Designing a minibinder against thioredoxin

The target is thioredoxin from Magnetococcaceae: MGYIEDITELQFENRVLDVGQPVLVKFWAEWCGNSRRMIPVLEEVAQQIHPAVQVVRMNIDHSPNLPGRFGVRGVPVFMLFDQGRIRDLRTGVMDEGEFTQWVEALIG

The starting minibinder is: MSAESLEELLAALRAFREEFFAEIERIREGIAELQEAAGSPEVREEFKELLVELHQYRVDKEREFSRAERALLEEIRRA

Folding the sequences together gives this model.
Amino acid sequence: MGYIEDITELQFENRVLDVGQPVLVKFWAEWCGNSRRMIPVLEEVAQQIHPAVQVVRMNIDHSPNLPGRFGVRGVPVFMLFDQGRIRDLRTGVMDEGEFTQWVEALIG
Amino acid sequence: MSAESLEELLAALRAFREEFFAEIERIREGIAELQEAAGSPEVREEFKELLVELHQYRVDKEREFSRAERALLEEIRRA
């Protein structure tokens, strides 16, 4: 969708760590039902927090090295970065209300 | 330094990187087990804070390894 950018692990530093505004990262896989369940939820949340928070996603099958190094074991995993540092992370499914509340509590 | 020697050094760096993150994962697993065993929300929150800090440590170290790898790849390109 127009509010979520797909990135590879080669783009992670430039698109997530060296960015001056908060970035929400979803780690996901096409084979995972829970990852797919979160697509409409993340699209809604991304639209609500745009442009204050950038939203990107990384497919763990297409980027096989970085997710494991960051401790991503299952998907989906959501990490909120602020000025290149992790503010918090969540694993698994969230409904839209839980997700929005989580992100809003972390941004200022 | 020859291209062959630099490629051997790159392979060694990649192997160290893999072993480093495997060890960090074992530490994460230990903290997560303690968090699950914790009986009070206050103690669970403390372990969560350690887990967040450990994830940040992974990010910092990944950047360091990536810079070292990039430097070696550039040396190989010049060799």

All structures and binding outcomes here are computed predictions, not measurements.

Step 1 makes the change p.Asp60Glu in the binder's second helix. The starting design has no reliable placement on the target, so Asp60 has no known partners. The likely effect is that binding gets weaker. Glutamate keeps the charge and adds a methylene, but this variant cannot be placed reliably either, so contacts offer no explanation.

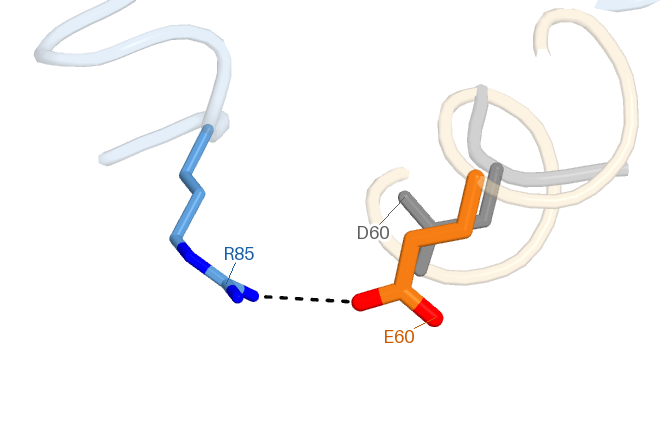
The change p.Asp60Glu near target Arg85, with the old side chain in gray, the new one in orange and target residues in blue. Dashes in these pictures mark polar contacts in a single prediction; a bond that most other predictions lack is treated as absent in the text.

Step 2 returns to the start and tries p.Arg17Gln in the first helix, where the partners of Arg17 are likewise unknown. Carrying it, the binder is predicted to interact more weakly than the starting design. A positive charge is gone, but the binding geometry remains uncertain, and so does the cause.

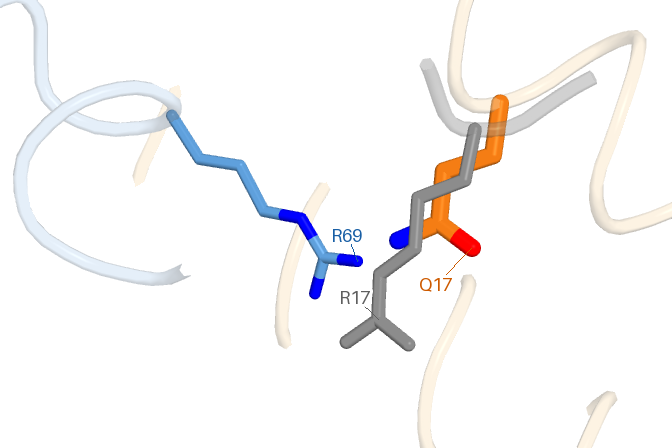
The change p.Arg17Gln, shown with target Arg69.

Step 3 is p.Gln56Val in the second helix, again with no dependable contacts for the old residue. Built from the starting design, this variant is expected to be the weaker binder. Its placement is also unresolved. Valine lacks the amide and suits a helix less well, and either might matter.

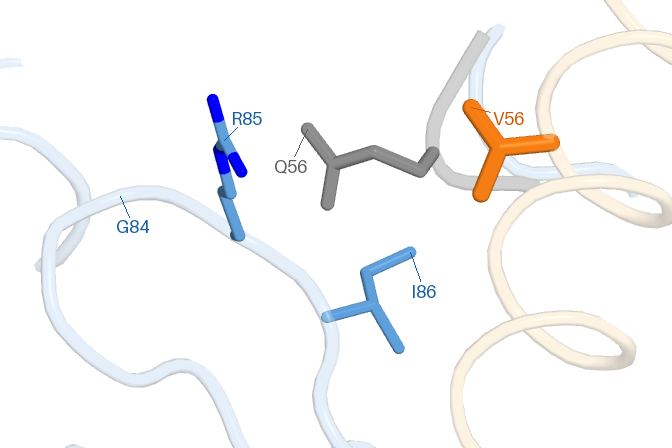
The change p.Gln56Val beside target Gly84, Arg85 and Ile86.

Step 4, p.Arg58Ala, trims a long, positive side chain of the second helix, its partners unknown, to a methyl group. The likely effect is that binding gets stronger. The binder now has a credible position, with Ala58 just grazing target Arg69 and Phe70. An arginine here may have crowded that surface and repelled Arg69. This variant becomes the best design so far.

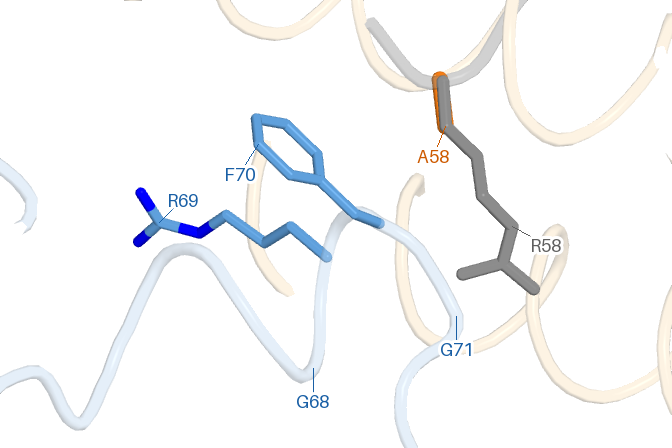
The change p.Arg58Ala with target Gly68, Arg69, Phe70 and Gly71.

Step 5 tries p.Gln56Glu. In the best design so far, Gln56 rests against target Arg85 and hydrogen-bonds to the backbone of target Ile86. Carrying glutamate, the binder forms a far weaker predicted interaction and loses its defined position. An acid beside an arginine looks attractive, but charged glutamate cannot donate a hydrogen bond, which suggests that the target backbone needs glutamine's amide as a donor. Gln56 stays.

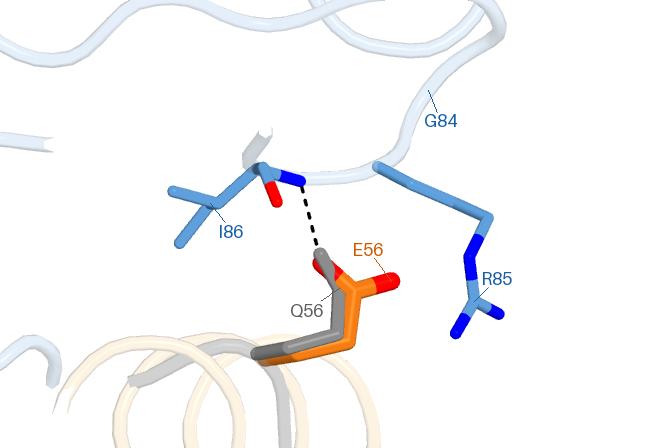
The change p.Gln56Glu near target Gly84, Arg85 and Ile86.

Step 6 pairs p.Arg17Gln with p.Ala58Val. Binder Arg17 lies against target Arg69 despite their like charges, and Ala58 lightly brushes target Arg69 and Phe70. Built from the best design so far, the variant is predicted to be much the weaker binder. No trustworthy arrangement emerges. Valine may be too bulky at position 58, but p.Arg17Gln is also unfavorable in step 2, so the blame cannot be assigned. Neither is kept.

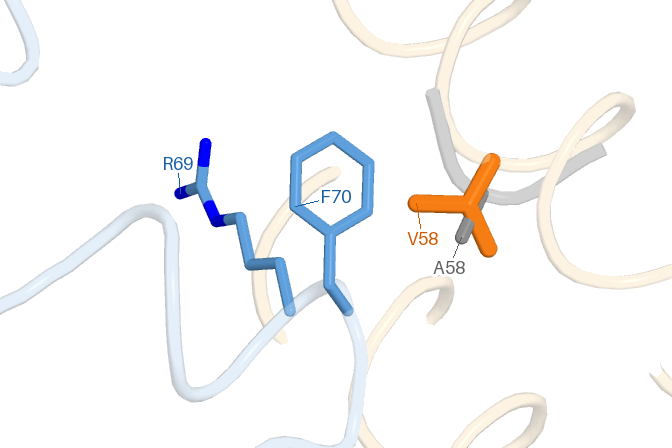
The change p.Ala58Val with target Arg69 and Phe70.

Step 7 makes p.Glu62Met in the second helix. Glu62 lies against target Leu66, Arg69 and Phe70 and forms a salt bridge with Arg69. The likely effect is that binding gets weaker. The placement becomes uncertain. Methionine could suit the nonpolar neighbors, but it cannot pair with the arginine's charge, a plausible reason for the loss. Glu62 stays.

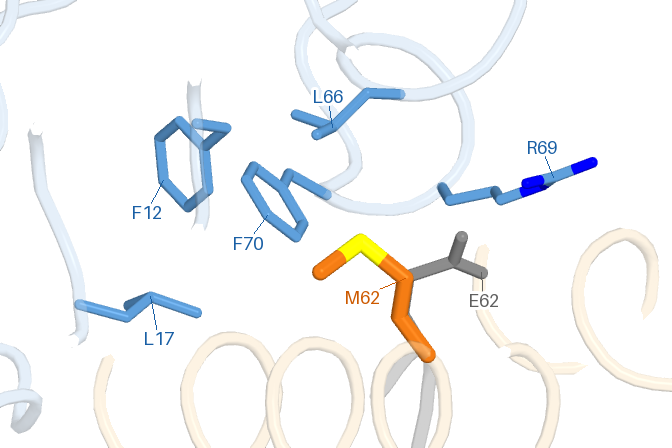
The change p.Glu62Met among target Phe12, Leu17, Leu66, Arg69 and Phe70.

Step 8 is p.Phe21Asp in the first helix, where the phenylalanine leans on target Arg69. Carrying aspartate, the binder forms a weaker modelled interaction than the best design so far. Asp21 still touches Arg69 and adds a salt bridge to it. Binder Arg28 gains a hydrogen bond to the backbone of target Gly71 and contact with Arg73, and binder Lys48 settles against target Asp88, while binder Arg17 loses its packing with Arg69. These contacts do not readily explain the result, though an exposed salt bridge may be worth less than an aromatic ring against arginine. Phe21 is retained.

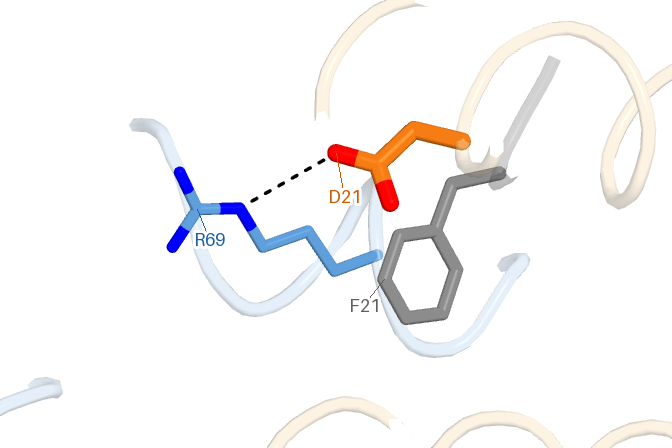
The change p.Phe21Asp beside target Arg69.

Step 9 introduces p.Lys48His in the second helix. Lys48 forms a salt bridge with target Asp88 and a hydrogen bond to the backbone of Leu89, and sits close to the target's positive Arg90. Built from the best design so far, this variant is predicted to be the stronger binder. His48 hydrogen-bonds to Asp88 and rests against Leu89, which binder Val52 now touches too. A mostly neutral histidine probably keeps a polar link while easing repulsion from Arg90. The change is carried forward with Ala58.

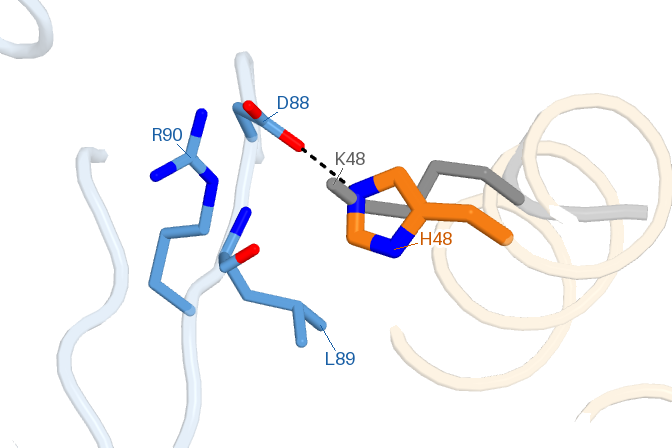
The change p.Lys48His with target Asp88, Leu89 and Arg90.

Step 10 tries p.Gln56Met, replacing the glutamine that contacts target Arg85 and bonds to the Ile86 backbone. The likely effect is that binding gets far weaker. The variant has no dependable position. Methionine is similar in length but has no amide, which again points to the hydrogen bond. The change is dropped.

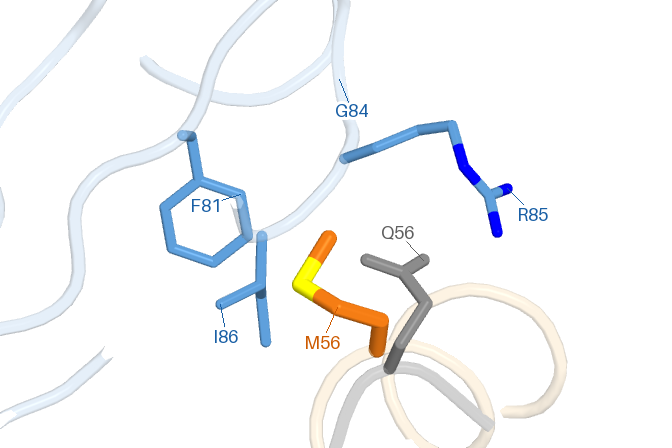
The p.Gln56Met variant laid onto the earlier design's pose, with target Phe81, Gly84, Arg85 and Ile86.

Step 11 combines p.Val59Phe and p.Glu62Asp in the second helix. Val59 sits on a hydrophobic patch of target Leu17, Phe70 and Phe81, while Glu62 touches target Leu66 and Phe70 and pairs with Arg69. Carrying both changes, the binder is expected to interact far more weakly than the best design so far. Phe59 keeps Leu17 and Phe70 but trades Phe81 for target Phe12. Asp62 touches Arg69 and keeps the salt bridge, yet loses Leu66 and Phe70. Binder Arg63 also loses its packing with target Glu13 and its salt bridge with Asp18. The ring may be too large or the acid too short, and the two effects cannot be separated. Both changes are dropped.

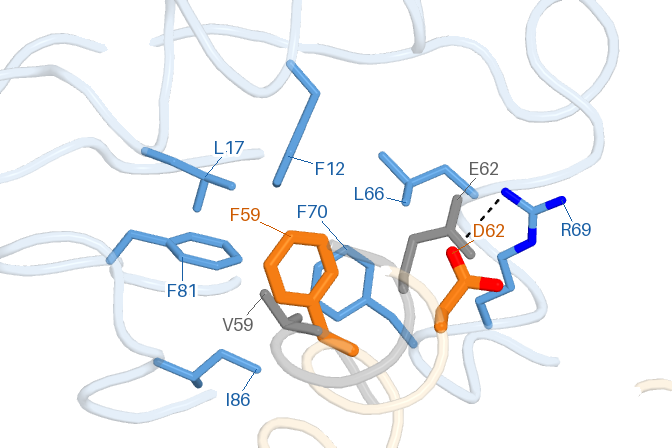
The changes p.Val59Phe and p.Glu62Asp among target Phe12, Leu17, Leu66, Arg69, Phe70, Phe81 and Ile86.

Step 12 joins p.Glu25Tyr with p.Gln56Leu. Glu25, in the first helix, lies against target Arg73 in a salt bridge, and Gln56 engages target Arg85 and the Ile86 backbone. Built from the best design so far, the variant is computed to be a far weaker binder. It cannot be placed with confidence. Tyrosine gives up the charge and leucine the amide, so either or both could be responsible. Neither is kept.

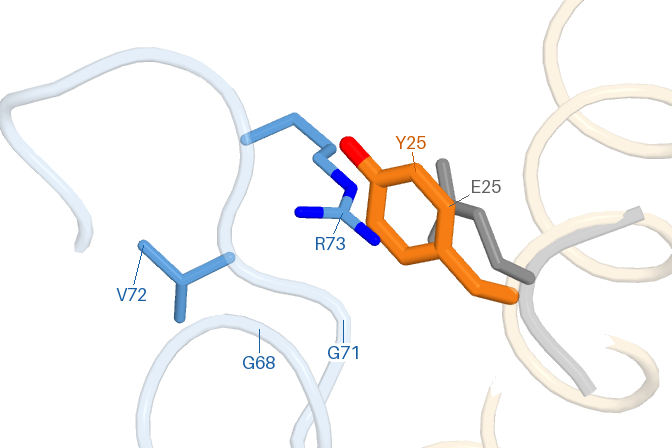
The change p.Glu25Tyr, with the variant laid onto the earlier design's pose, near target Gly68, Gly71, Val72 and Arg73.

Step 13 makes p.Glu33Arg and p.His55Ala. Glu33, in the first helix, has no lasting contact with the target. His55, in the second, hydrogen-bonds to the backbone of target Phe70 and touches Gly71, Met79 and Leu89. The likely effect is that binding gets far stronger. Arg33 finds no steady partner, and Ala55 only skims target Phe70, Ile86 and Leu89, but binder Val52 now packs against Ile86 and binder Ala58 against Phe70. Removing the ring may let the helix seat more snugly, although a longer-range charge effect from Arg33 cannot be excluded, since neither change is tried alone. Both enter the best design so far.

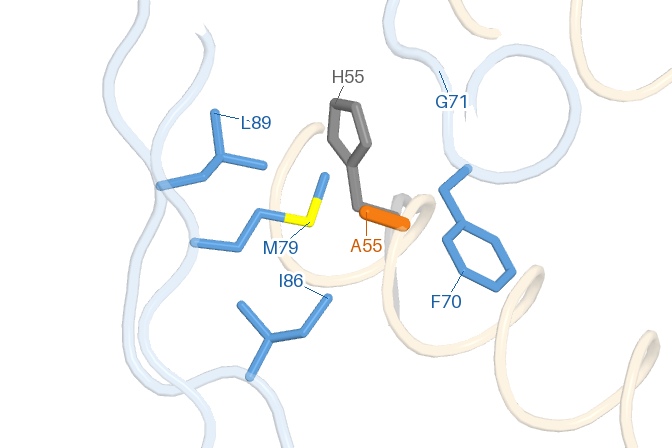
The change p.His55Ala with target Phe70, Gly71, Met79, Ile86 and Leu89.

Step 14, p.Glu75Arg, reverses a charge near the end of the second helix, where Glu75 has no stable target partner. Carrying it, the binder forms a predicted interaction that roughly matches that of the best design so far. Arg75 has no partner either, and is probably too distant to matter. The change is not adopted.

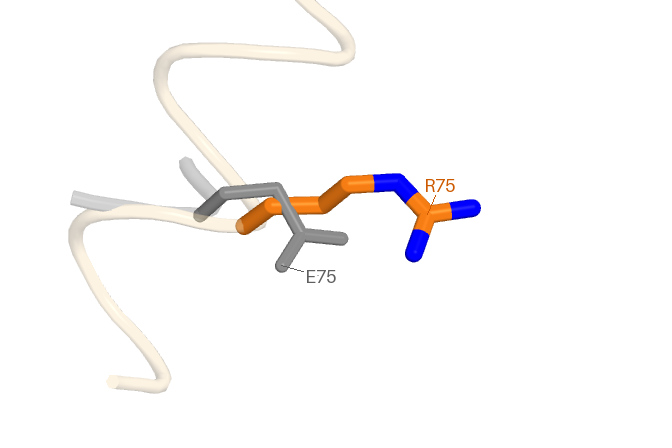
The change p.Glu75Arg, with no target residue close enough to draw.

Step 15 tries p.Ile24Val in the first helix, where Ile24 makes no persistent target contact. Built from the best design so far, the variant is expected to bind about equally well. Val24 also stays off the target. A salt bridge appears between binder Arg67 and target Glu13, without evident benefit. Ile24 stays.

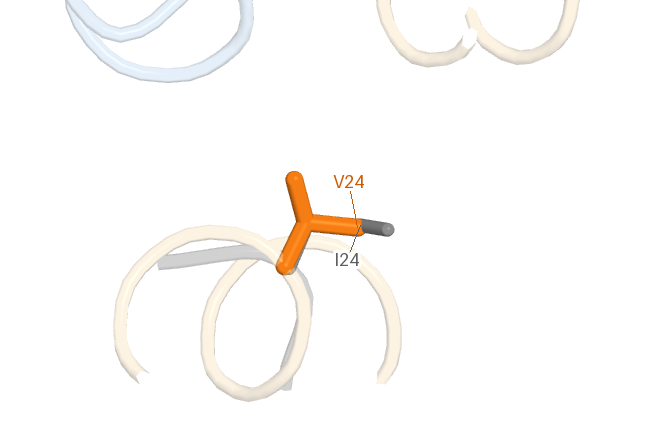
The change p.Ile24Val, with no target residue near enough to show.

Step 16 is p.Glu46Leu in the second helix, at a residue without a steady target contact. The likely effect is that binding gets neither appreciably stronger nor weaker. Leu46 does not engage the target either, which probably explains the indifference. The change is left out.

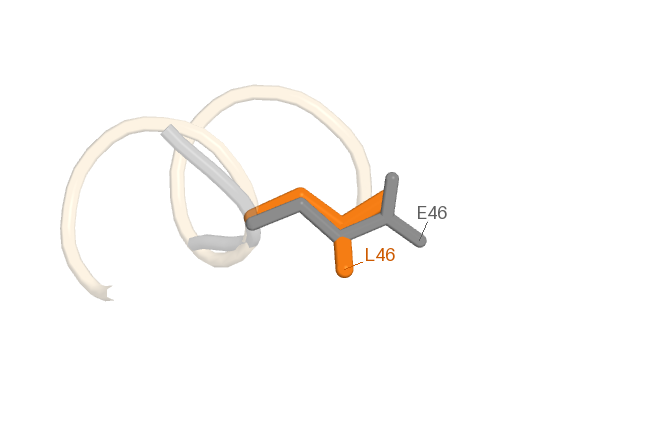
The change p.Glu46Leu, with no target residue within drawing range.

The best design overall comes from step 13 and carries p.Glu33Arg, p.Lys48His, p.His55Ala and p.Arg58Ala. It has a confidently modelled interface and is predicted to bind far more strongly than the start.

Its sequence is: MSAESLEELLAALRAFREEFFAEIERIREGIARLQEAAGSPEVREEFHELLVELAQYAVDKEREFSRAERALLEEIRRA

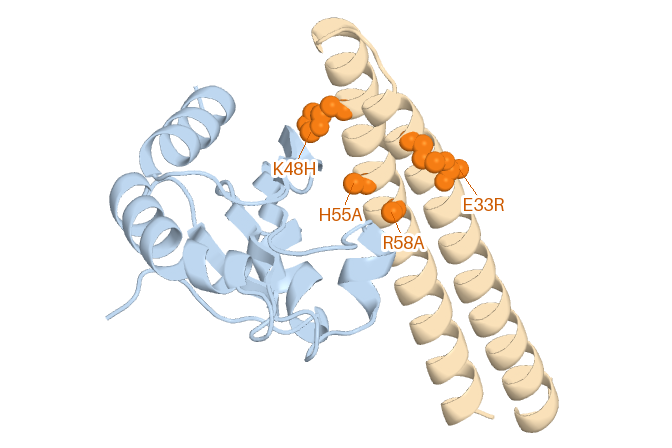
The whole final complex, with the target in pale blue, the binder in pale orange and side chains that differ from the start as orange spheres.

Against this target, the predictions favor a second helix with compact nonpolar side chains at the center of the interface. Binder Val52 covers target Ile86 and Leu89, Val59 meets target Leu17, Phe70 and Phe81, and alanines at 55 and 58 appear to leave room for a close approach, though the evidence at 55 and 59 comes only from paired changes. Nearby, the predictions favor glutamine at 56 for the target's Ile86 backbone, and histidine over lysine at 48 for target Asp88 and Leu89.

Around this center, binder Glu62 and Glu25 pair with target Arg69 and Arg73 respectively, binder Arg63 and Arg70 meet the target's acidic patch of Glu13 and Asp18, and binder Phe21 lies against Arg69. The predictions argue against replacing Gln56, removing the charge at 62, exchanging Phe21 for aspartate or adding bulk at the center, while the single changes away from the interface, at 24, 46 and 75, make little difference.